Side-chain swaps in a nanobody modelled against a Sphingobacterium DUF1573 protein

The surface covered by the binder lay on the strands and adjoining loops of a DUF1573 domain-containing protein from Sphingobacterium, where aromatic side chains sat among lysines and acidic residues. The binder was a nanobody (VHH) of 118 residues. All structures and outcomes described here were computed, so each statement about binding is a prediction from a modelled interface and not a measurement.

Target sequence: MKFLVLVVATFFLFSCVQNSQKSEADTIQNINTQSNAEIQFDKEKVDFGIIPQDTLVTALYQIKNIGSDTLKITDIQPDCSCTSFYVSKFKIAPNDTASVKLNINTFHKHGNIEQYTVLVTNTKKKFYSLKNTAIVN

Starting nanobody: QVQLQESGGGLVQAGGSLRLSCAASAASEPPILMGWYRQAPGKERAAAAAATPNGKTWAADSVKGRFTISRDNAKNTVYLQMNSLKPEDTAVYYCAALPPSFASDFYWGQGTQVTVSS

Modelled complex:
């Protein structure tokens, strides 16, 4: 299991580099500021129910591009440092799918928790929220 | 259900400044994202700036460095400071709030007109 944690850390560093490259690409491609990409989620919320403290829980979301342009995930913003993420691909062709995995650490948490992650995209709506809930004993 | 009240729009000359504000009411919990969308004549509504509760902000490339968004969580209010305004910033500006329950549609304000004359 410790190797999976290291892989998550490596993914985080890759995500930071990805964001830098995206900023440069956005500057170059300002002619097409809107797209016909459209996102569909398999779910927008995960409830873990009652879970113990000091555990790592994982929410898995599947997304599909149901639009006619490439769907791009341009940023992912968890609401706390307790949450790391992995995205299987940041550019999703029409009718293709991708996964978003959120790993939530309940260390030093107690009671009701609500964790939110904002996805930033190239769709007309642009922002989407993924909600994760639990009761930590 | 969240109700949004915008203020601060108006007419200004190019190079000038405006400050928009939007207060959210009737919310039992703060929205997880508040921001501003704008709709220029003949164009679709597009995101201009947004702020999350954790202090992160986002701004469209066309307004970066000129628009600054800030959020007062105690008042459930978001502010958009618009500096160095250009005629292409002319639009109806809509406050938007994403509710905490899950990724449903935004709540929208009624819109406030911003007109930048040359």
């Amino acid at each position: 299991m410790k190797f999976l944690v290291l892989v998550v850390a490596t993914f985080f560093l890759f995500s930071c580099v990805q964001n830098s490259q995206k900023s440069e690409a956005d500057t170059i491609q300002n002619i097409n500021t809107q797209s016909n990409a459209e996102i569909q989620f398999d779910k927008e919320k995960v409830d873990f129910g009652i879970i113990p403290q000091d555990t790592l829980v994982t929410a898995l979301y599947q997304i599909k591009n149901i639009g006619s342009d490439t769907l791009k995930i341009t940023d992912i913003q968890p609401d706390c440092s307790c949450t790391s993420f992995y995205v299987s691909k940041f550019k999703i062709a029409p009718n293709d799918t991708a996964s978003v995995k959120l790993n939530i650490n309940t260390f030093h948490k107690h009671g009701n928790i609500e964790q939110y992650t904002v996805l930033v995209t190239n769709t007309k709506k642009k922002f989407y929220s993924l909600k994760n809930t639990a009761i930590v004993n | 259900q969240v109700q949004l009240q915008e203020s601060g729009g108006g007419l200004v000359q190019a190079g000038g400044s405006l400050r928009l504000s939007c207060a959210a009411s009737a919310a039992s919990e703060p929205p997880i994202l508040m921001g501003w969308y704008r709709q220029a004549p003949g164009k679709e509504r597009a995101a201009a700036a947004a702020a999350t509760p954790n202090g992160k902000t986002w701004a469209a490339d066309s307004v970066k460095g000129r628009f600054t968004i800030s959020r007062d969580n105690a008042k459930n209010t978001v502010y958009l400071q618009m500096n160095s305004l250009k005629p292409e910033d002319t639009a109806v500006y809509y406050c938007a709030a994403l509710p905490p329950s899950f990724a449903s549609d935004f709540y929208w304000g009624q819109g406030t007109q911003v007109t930048v004359s040359s």

Residues were numbered sequentially along each chain, without an antibody numbering scheme. In the starting model, the target's strand residues Tyr116, Phe127, Tyr128 and Ser129 lay against the nanobody's CDR loops, while its loop residues Lys124 and Lys125 met the framework. Every mutant was made from the best design so far and compared with it.

The first mutant carried p.Ile32Thr in CDR1, where the isoleucine had rested against the target's Tyr116 and Ser129. The swap was predicted to be neutral and was not kept. Threonine preserved both contacts and added a hydrogen bond to Ser129, and binder Ala47, Ser101 and Phe102 also found new partners. The polar gain may have been offset by the loss of nonpolar surface.

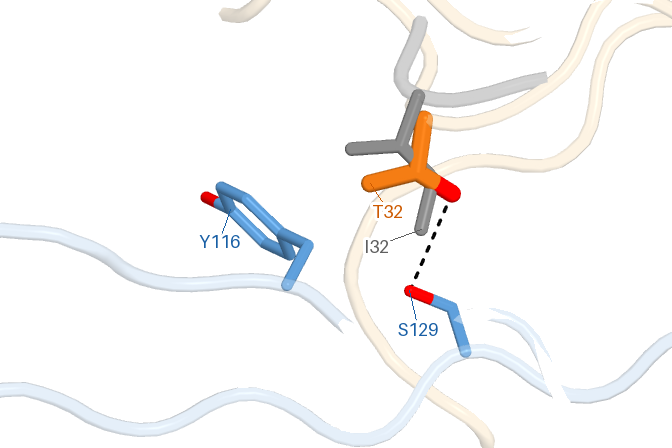
The p.Ile32Thr swap beside target Tyr116 and Ser129, with the old side chain in gray, the new one in orange and target residues in blue. Here and below, any dashes link polar atoms that lie close in one sampled model; only those that persist from model to model count as bonds in the text.

In p.Leu33Tyr/p.Ser101Gly, the CDR1 leucine had packed against target Phe127 and the CDR3 serine had only grazed target Lys131. This pair was predicted to be deleterious and was discarded. The mutant could not be placed on the target with confidence, so no contacts were available to explain the result. Tyrosine might have crowded Phe127, or glycine might have loosened CDR3, but the two effects could not be separated.

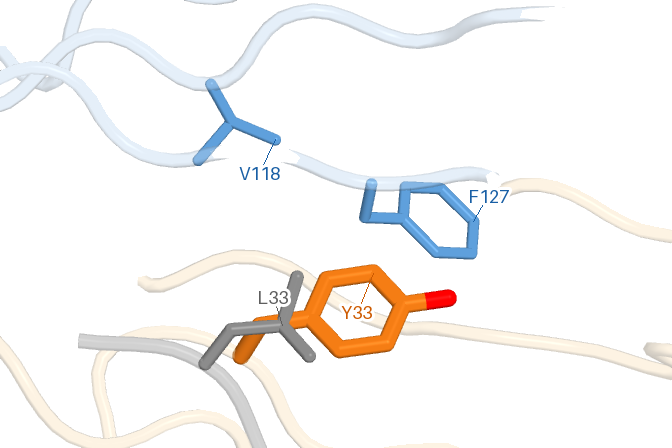
The p.Leu33Tyr swap with target Val118 and Phe127.

The swap p.Pro100Met replaced a CDR3 proline that lay against target Tyr116. Its predicted effect was neutral, and the starting design was retained. Methionine touched the same tyrosine and nothing new, suggesting that either nonpolar side chain could supply this contact.

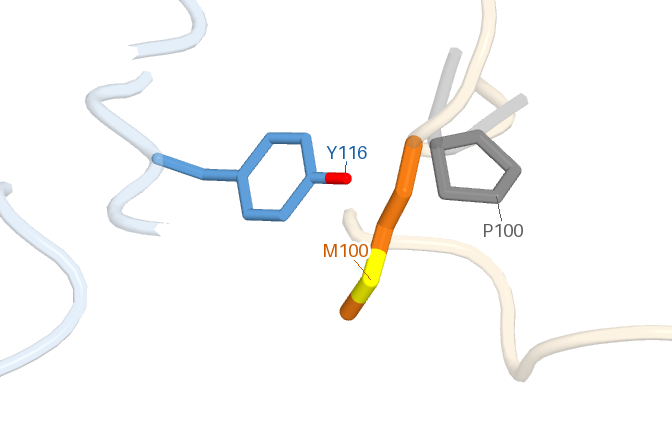
The p.Pro100Met swap beside target Tyr116.

Two CDR3 positions changed in p.Ser101Glu/p.Ala103Gln. The serine had been at the fringe of target Lys131, and the alanine had packed against target Ser129. Together the swaps were predicted to be neutral, and neither was carried forward. Glu101 found no stable partner despite the nearby lysine, while Gln103 exchanged the Ser129 contact for a backbone hydrogen bond to target Glu44. Gains and losses appeared roughly to cancel.

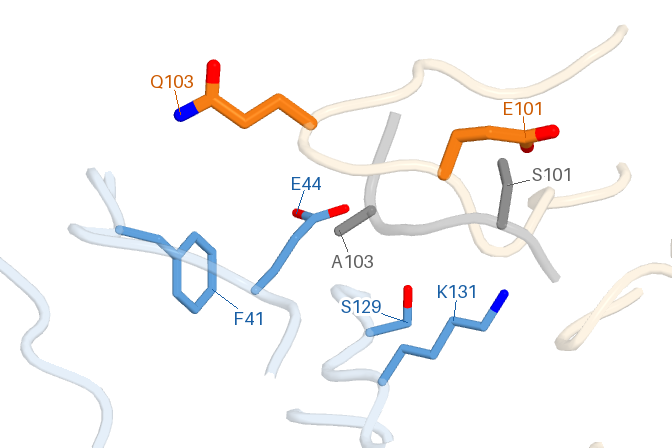
The p.Ser101Glu/p.Ala103Gln swaps with target Phe41, Glu44, Ser129 and Lys131.

The mutant p.Ser101Asp/p.Ser104Asn altered the same marginal serine together with Ser104, whose backbone was hydrogen-bonded to target Lys125. The combination was predicted to be beneficial and became the best design so far. Asp101 still only brushed Lys131. Asn104 kept the Lys125 bond, packed against target Tyr128 and Ser129, and formed hydrogen bonds to target Glu44 and Ser129, including the latter's backbone, although binder Ile32 lost its contact with Ser129. An amide reaches further than a serine hydroxyl and can both donate and accept hydrogen bonds. That made asparagine a plausible contributor, but neither swap was tested alone.

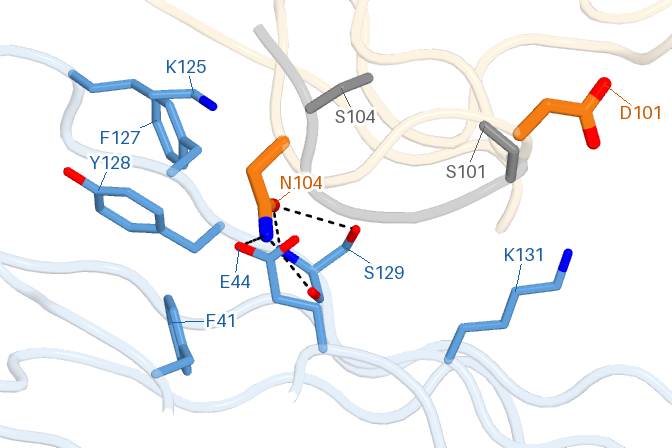
The p.Ser101Asp/p.Ser104Asn swaps with target Glu44, Lys125, Tyr128, Ser129 and Lys131.

On this background, p.Leu98Gln replaced a CDR3 leucine that now scarcely reached target Ser129. The swap was predicted to be strongly beneficial and was adopted. Gln98 packed against Tyr128 and Ser129 and hydrogen-bonded to the Ser129 backbone, which a leucine side chain cannot do. The nanobody also shifted on the target. Binder Ile32 regained Ser129 and formed a backbone hydrogen bond to it, and binder Glu29 left the like-charged target Glu114 for a salt bridge with target Lys45. Framework packing against target Phe127 and Lys124 was reduced. The glutamine probably anchored the nanobody to the strand in a position that suited CDR1 better.

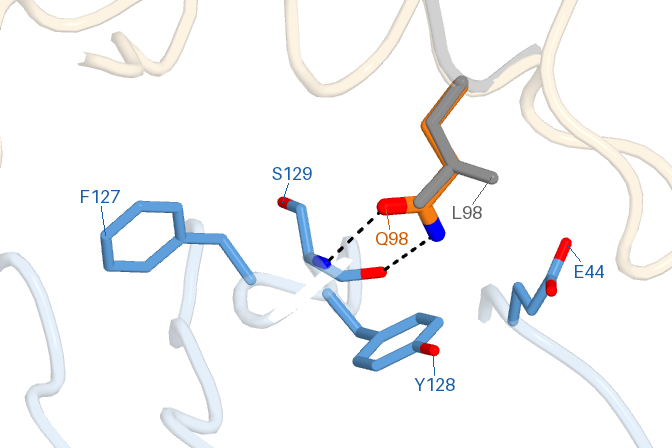
The p.Leu98Gln swap with target Glu44, Phe127, Tyr128 and Ser129, the old binder being superimposed on the new pose.

The next mutant was p.Ile32Val/p.Pro53Glu. Ile32 by now touched target Tyr116, Ser129 and Lys131, with its backbone bonded to Ser129, and Pro53 in CDR2 lay against Tyr116. A strongly deleterious effect was predicted, and the pair was rejected. Val32 retained only Tyr116, Glu53 had no lasting contact, and the nanobody moved, breaking the salt bridge between its Glu29 and target Lys45. Shortening one nonpolar side chain and replacing another with a charge may both have weakened the modelled packing, in unknown proportions.

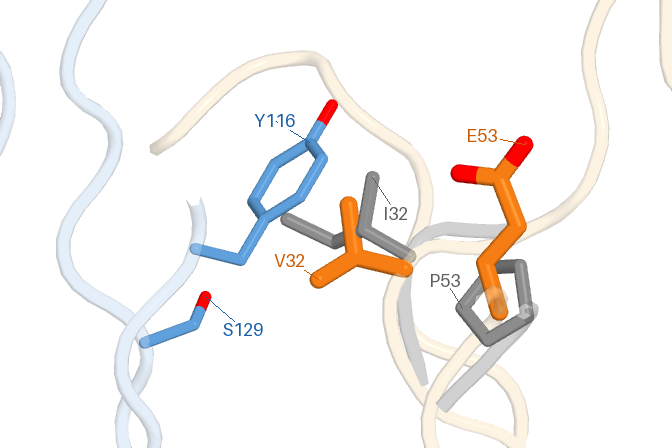
The p.Ile32Val/p.Pro53Glu swaps with target Tyr116 and Ser129, the old binder being superimposed on the new pose.

In CDR2, p.Thr52Val replaced a threonine that packed against target Tyr116. This swap was predicted to be strongly deleterious and was not retained. Valine left Tyr116 and only skimmed target Val118. Binder Trp58 gained a contact with target Val120, but hydrogen bonds were lost from binder Ile32, Arg45 and Asn54 to target Ser129, Gln34 and Glu114, respectively. Since valine and threonine are nearly the same shape, the hydroxyl may have been needed to hold the loop in position.

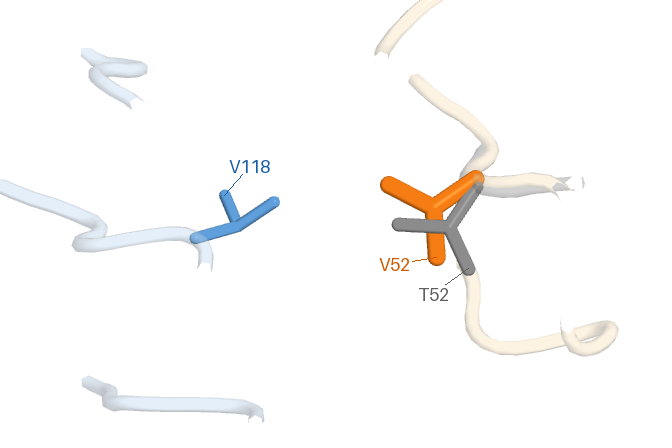
The p.Thr52Val swap with target Val118, the old binder being superimposed on the new pose.

The swap p.Phe102Asn removed a CDR3 aromatic ring that had leaned on target Lys43. It was predicted to be beneficial, and the mutant became the best design so far. Asn102 made a backbone hydrogen bond to target Glu44. The neighbouring binder Ala103 did likewise and settled against target Phe41 and Glu44, while binder Asp105 lost a salt bridge with target Lys125. A smaller, polar residue probably let the loop's main chain approach this charged patch more closely.

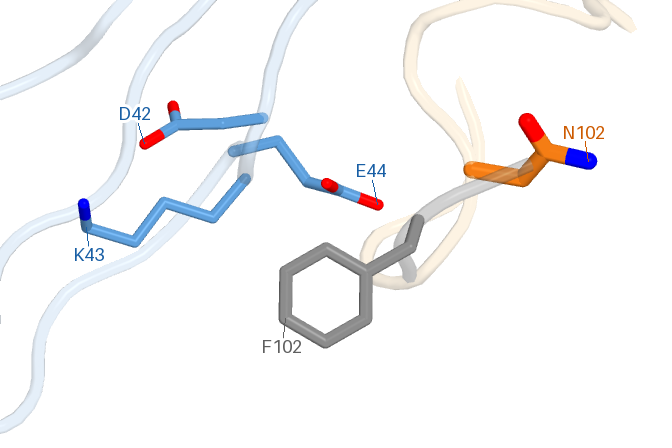
The p.Phe102Asn swap with target Asp42, Lys43 and Glu44.

In p.Pro53Ile/p.Asp101Ile, the CDR2 proline had rested on target Tyr116 and the CDR3 aspartate had made only a glancing contact with target Glu44. The prediction was strongly deleterious, and both swaps were dropped. Neither isoleucine engaged the target consistently. The nanobody shifted, its Glu29 returned from target Lys45 to the vicinity of Glu114, and its Ile32 lost the backbone bond to Ser129. Both a charged and a nonpolar replacement for Pro53 had now lost Tyr116, which hinted that the proline's ring or rigidity mattered, although each had been accompanied by another swap.

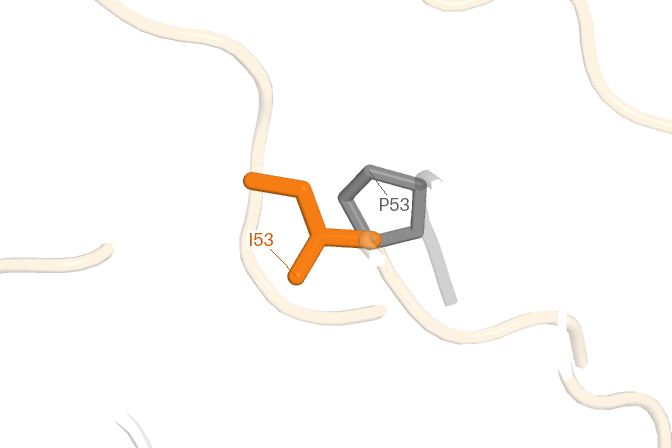
The p.Pro53Ile swap, with the old binder superimposed on the new pose and no target residue near enough to be drawn.

The swap p.Asn54Gln lengthened a CDR2 side chain that packed against target Tyr116 and hydrogen-bonded to target Asp79 and the backbone of Glu114. It was predicted to be deleterious, so asparagine stayed. Glutamine kept the Tyr116 and Glu114 interactions but touched Asp79 without bonding to it, and the salt bridge from binder Glu44 to target Lys124 also disappeared. The extra methylene probably prevented the amide from satisfying both polar partners at once.

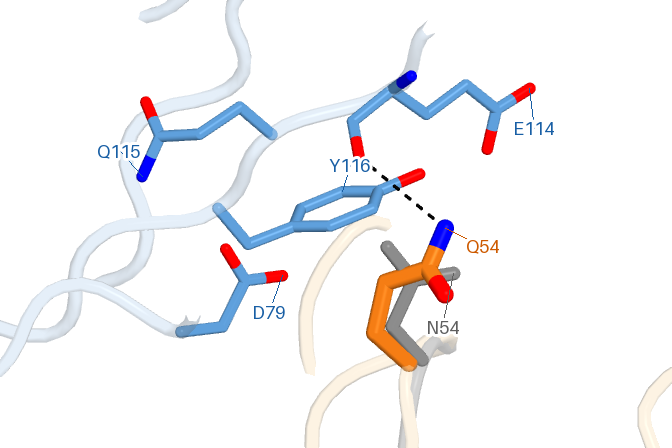
The p.Asn54Gln swap with target Asp79, Glu114, Gln115 and Tyr116.

With p.Ile32Leu, the change again fell on the CDR1 residue that touched target Tyr116, Ser129 and Lys131. The outcome was predicted to be neutral, and isoleucine was kept. Leucine traded packing on Tyr116 and Ser129 for target Glu44, while preserving the Lys131 contact and the backbone bond to Ser129. Binder Pro100 gained a backbone bond to target Lys45, and binder Leu33 lost Tyr128. The position seemed to tolerate a different side-chain shape when the main chain stayed in place.

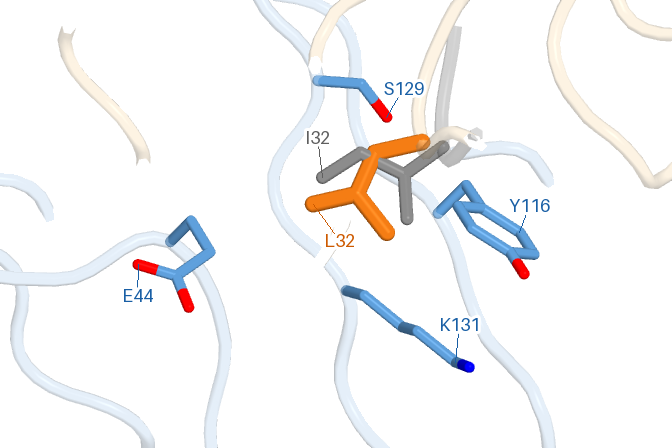
The p.Ile32Leu swap with target Glu44, Tyr116, Ser129 and Lys131.

At the base of CDR2, p.Ala50Asp replaced an alanine lying against target Phe127. The swap was predicted to be strongly deleterious and was set aside. Aspartate touched the same ring, so the contacts alone did not explain the loss. A likely cost was the removal of water from a carboxylate pressed against a nonpolar surface with no compensating charge.

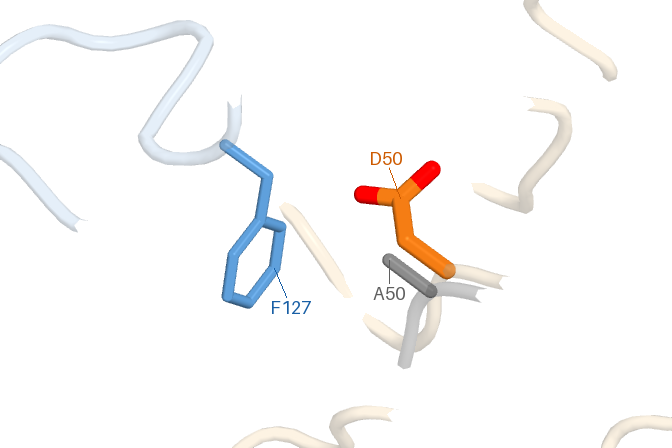
The p.Ala50Asp swap beside target Phe127.

The mutant p.Ala103Leu enlarged the CDR3 alanine that packed against target Phe41 and Glu44 and bonded to Glu44 through its backbone. It was predicted to be strongly deleterious and was not carried forward. Leucine touched both residues but lost the hydrogen bond, and binder Leu33 lost target Tyr128. Size alone was an incomplete explanation, because glutamine had made that bond in an earlier, neutral double mutant. Leucine's branched side chain may have held the main chain away in the loop's later arrangement.

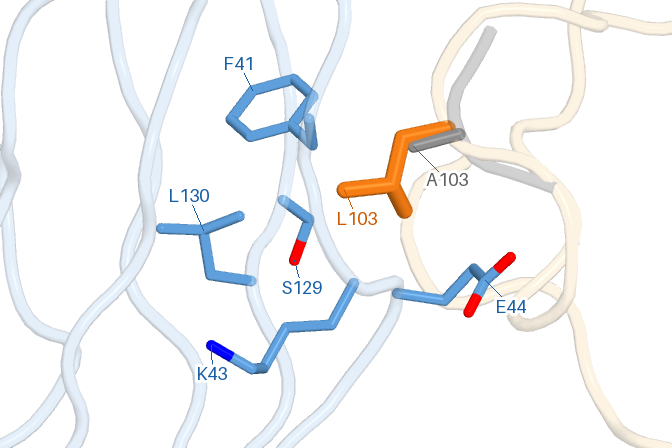
The p.Ala103Leu swap with target Phe41, Lys43, Glu44, Ser129 and Leu130.

The swap p.Gln98Ala truncated the CDR3 glutamine that packed against target Tyr128 and Ser129 and bonded to the Ser129 backbone. Its effect was predicted to be strongly deleterious, and glutamine was retained. Alanine made no persistent contact, and the nanobody shifted. Binder Ile32 lost its Ser129 bond and Lys131 contact, and binder Glu29 moved from target Lys45 back towards Glu114. Together with the leucine comparison, this suggested that the position needed both reach and a polar tip.

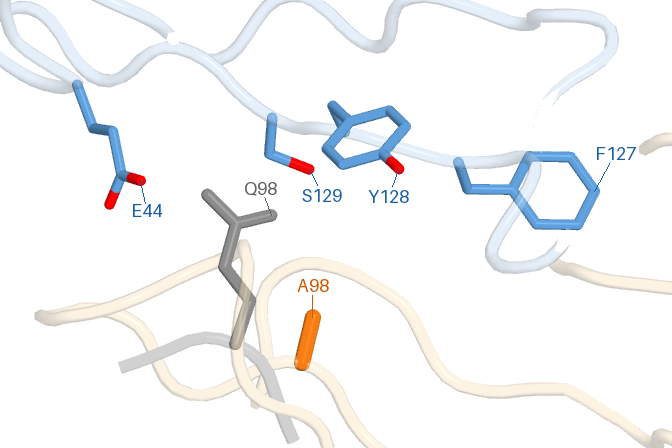
The p.Gln98Ala swap with target Glu44, Phe127, Tyr128 and Ser129, the old binder being superimposed on the new pose.

The best design overall carried p.Leu98Gln/p.Ser101Asp/p.Phe102Asn/p.Ser104Asn, all in CDR3. It had a confidently modelled interface and was predicted to be a large improvement on the starting nanobody.

Final nanobody: QVQLQESGGGLVQAGGSLRLSCAASAASEPPILMGWYRQAPGKERAAAAAATPNGKTWAADSVKGRFTISRDNAKNTVYLQMNSLKPEDTAVYYCAAQPPDNANDFYWGQGTQVTVSS

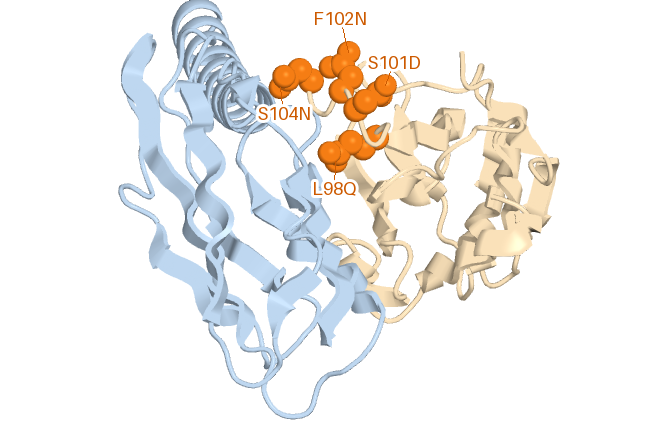
The whole final complex, with the target in pale blue, the binder in pale orange and the side chains that differ from the start as orange spheres.

The predictions favored a binder that hydrogen-bonded to the target's strand at Ser129 and covered the aromatic residues around it. The clearest preference was for a long, uncharged polar side chain at binder position 98, where glutamine reached the Ser129 backbone. Its presence accompanied a backbone bond from binder Ile32 to Ser129 and salt bridges from binder Glu29 to target Lys45 and, in the final model, Lys131. In CDR3, small residues such as Asn102 and Ala103 were favored for bringing the main chain to target Glu44. Asp101 and Asn104 were supported only as a pair, and in the final model Asp101 made no firm contact while Asn104 kept only its backbone bond to target Lys125.

Target Phe127 was best served by nonpolar neighbours, namely binder Leu33, Ala47, Ala50 and Trp58. Around target Tyr116 and Asp79, the models favored the hydroxyl-bearing Thr52, the short amide of Asn54 and, less certainly, Pro53. Binder positions 32 and 100 accepted some substitutions without gain. The predictions argued against a charge facing Phe127, a leucine at binder position 103, valine in place of Thr52, a longer amide at position 54, and any pose that left binder Glu29 beside target Glu114.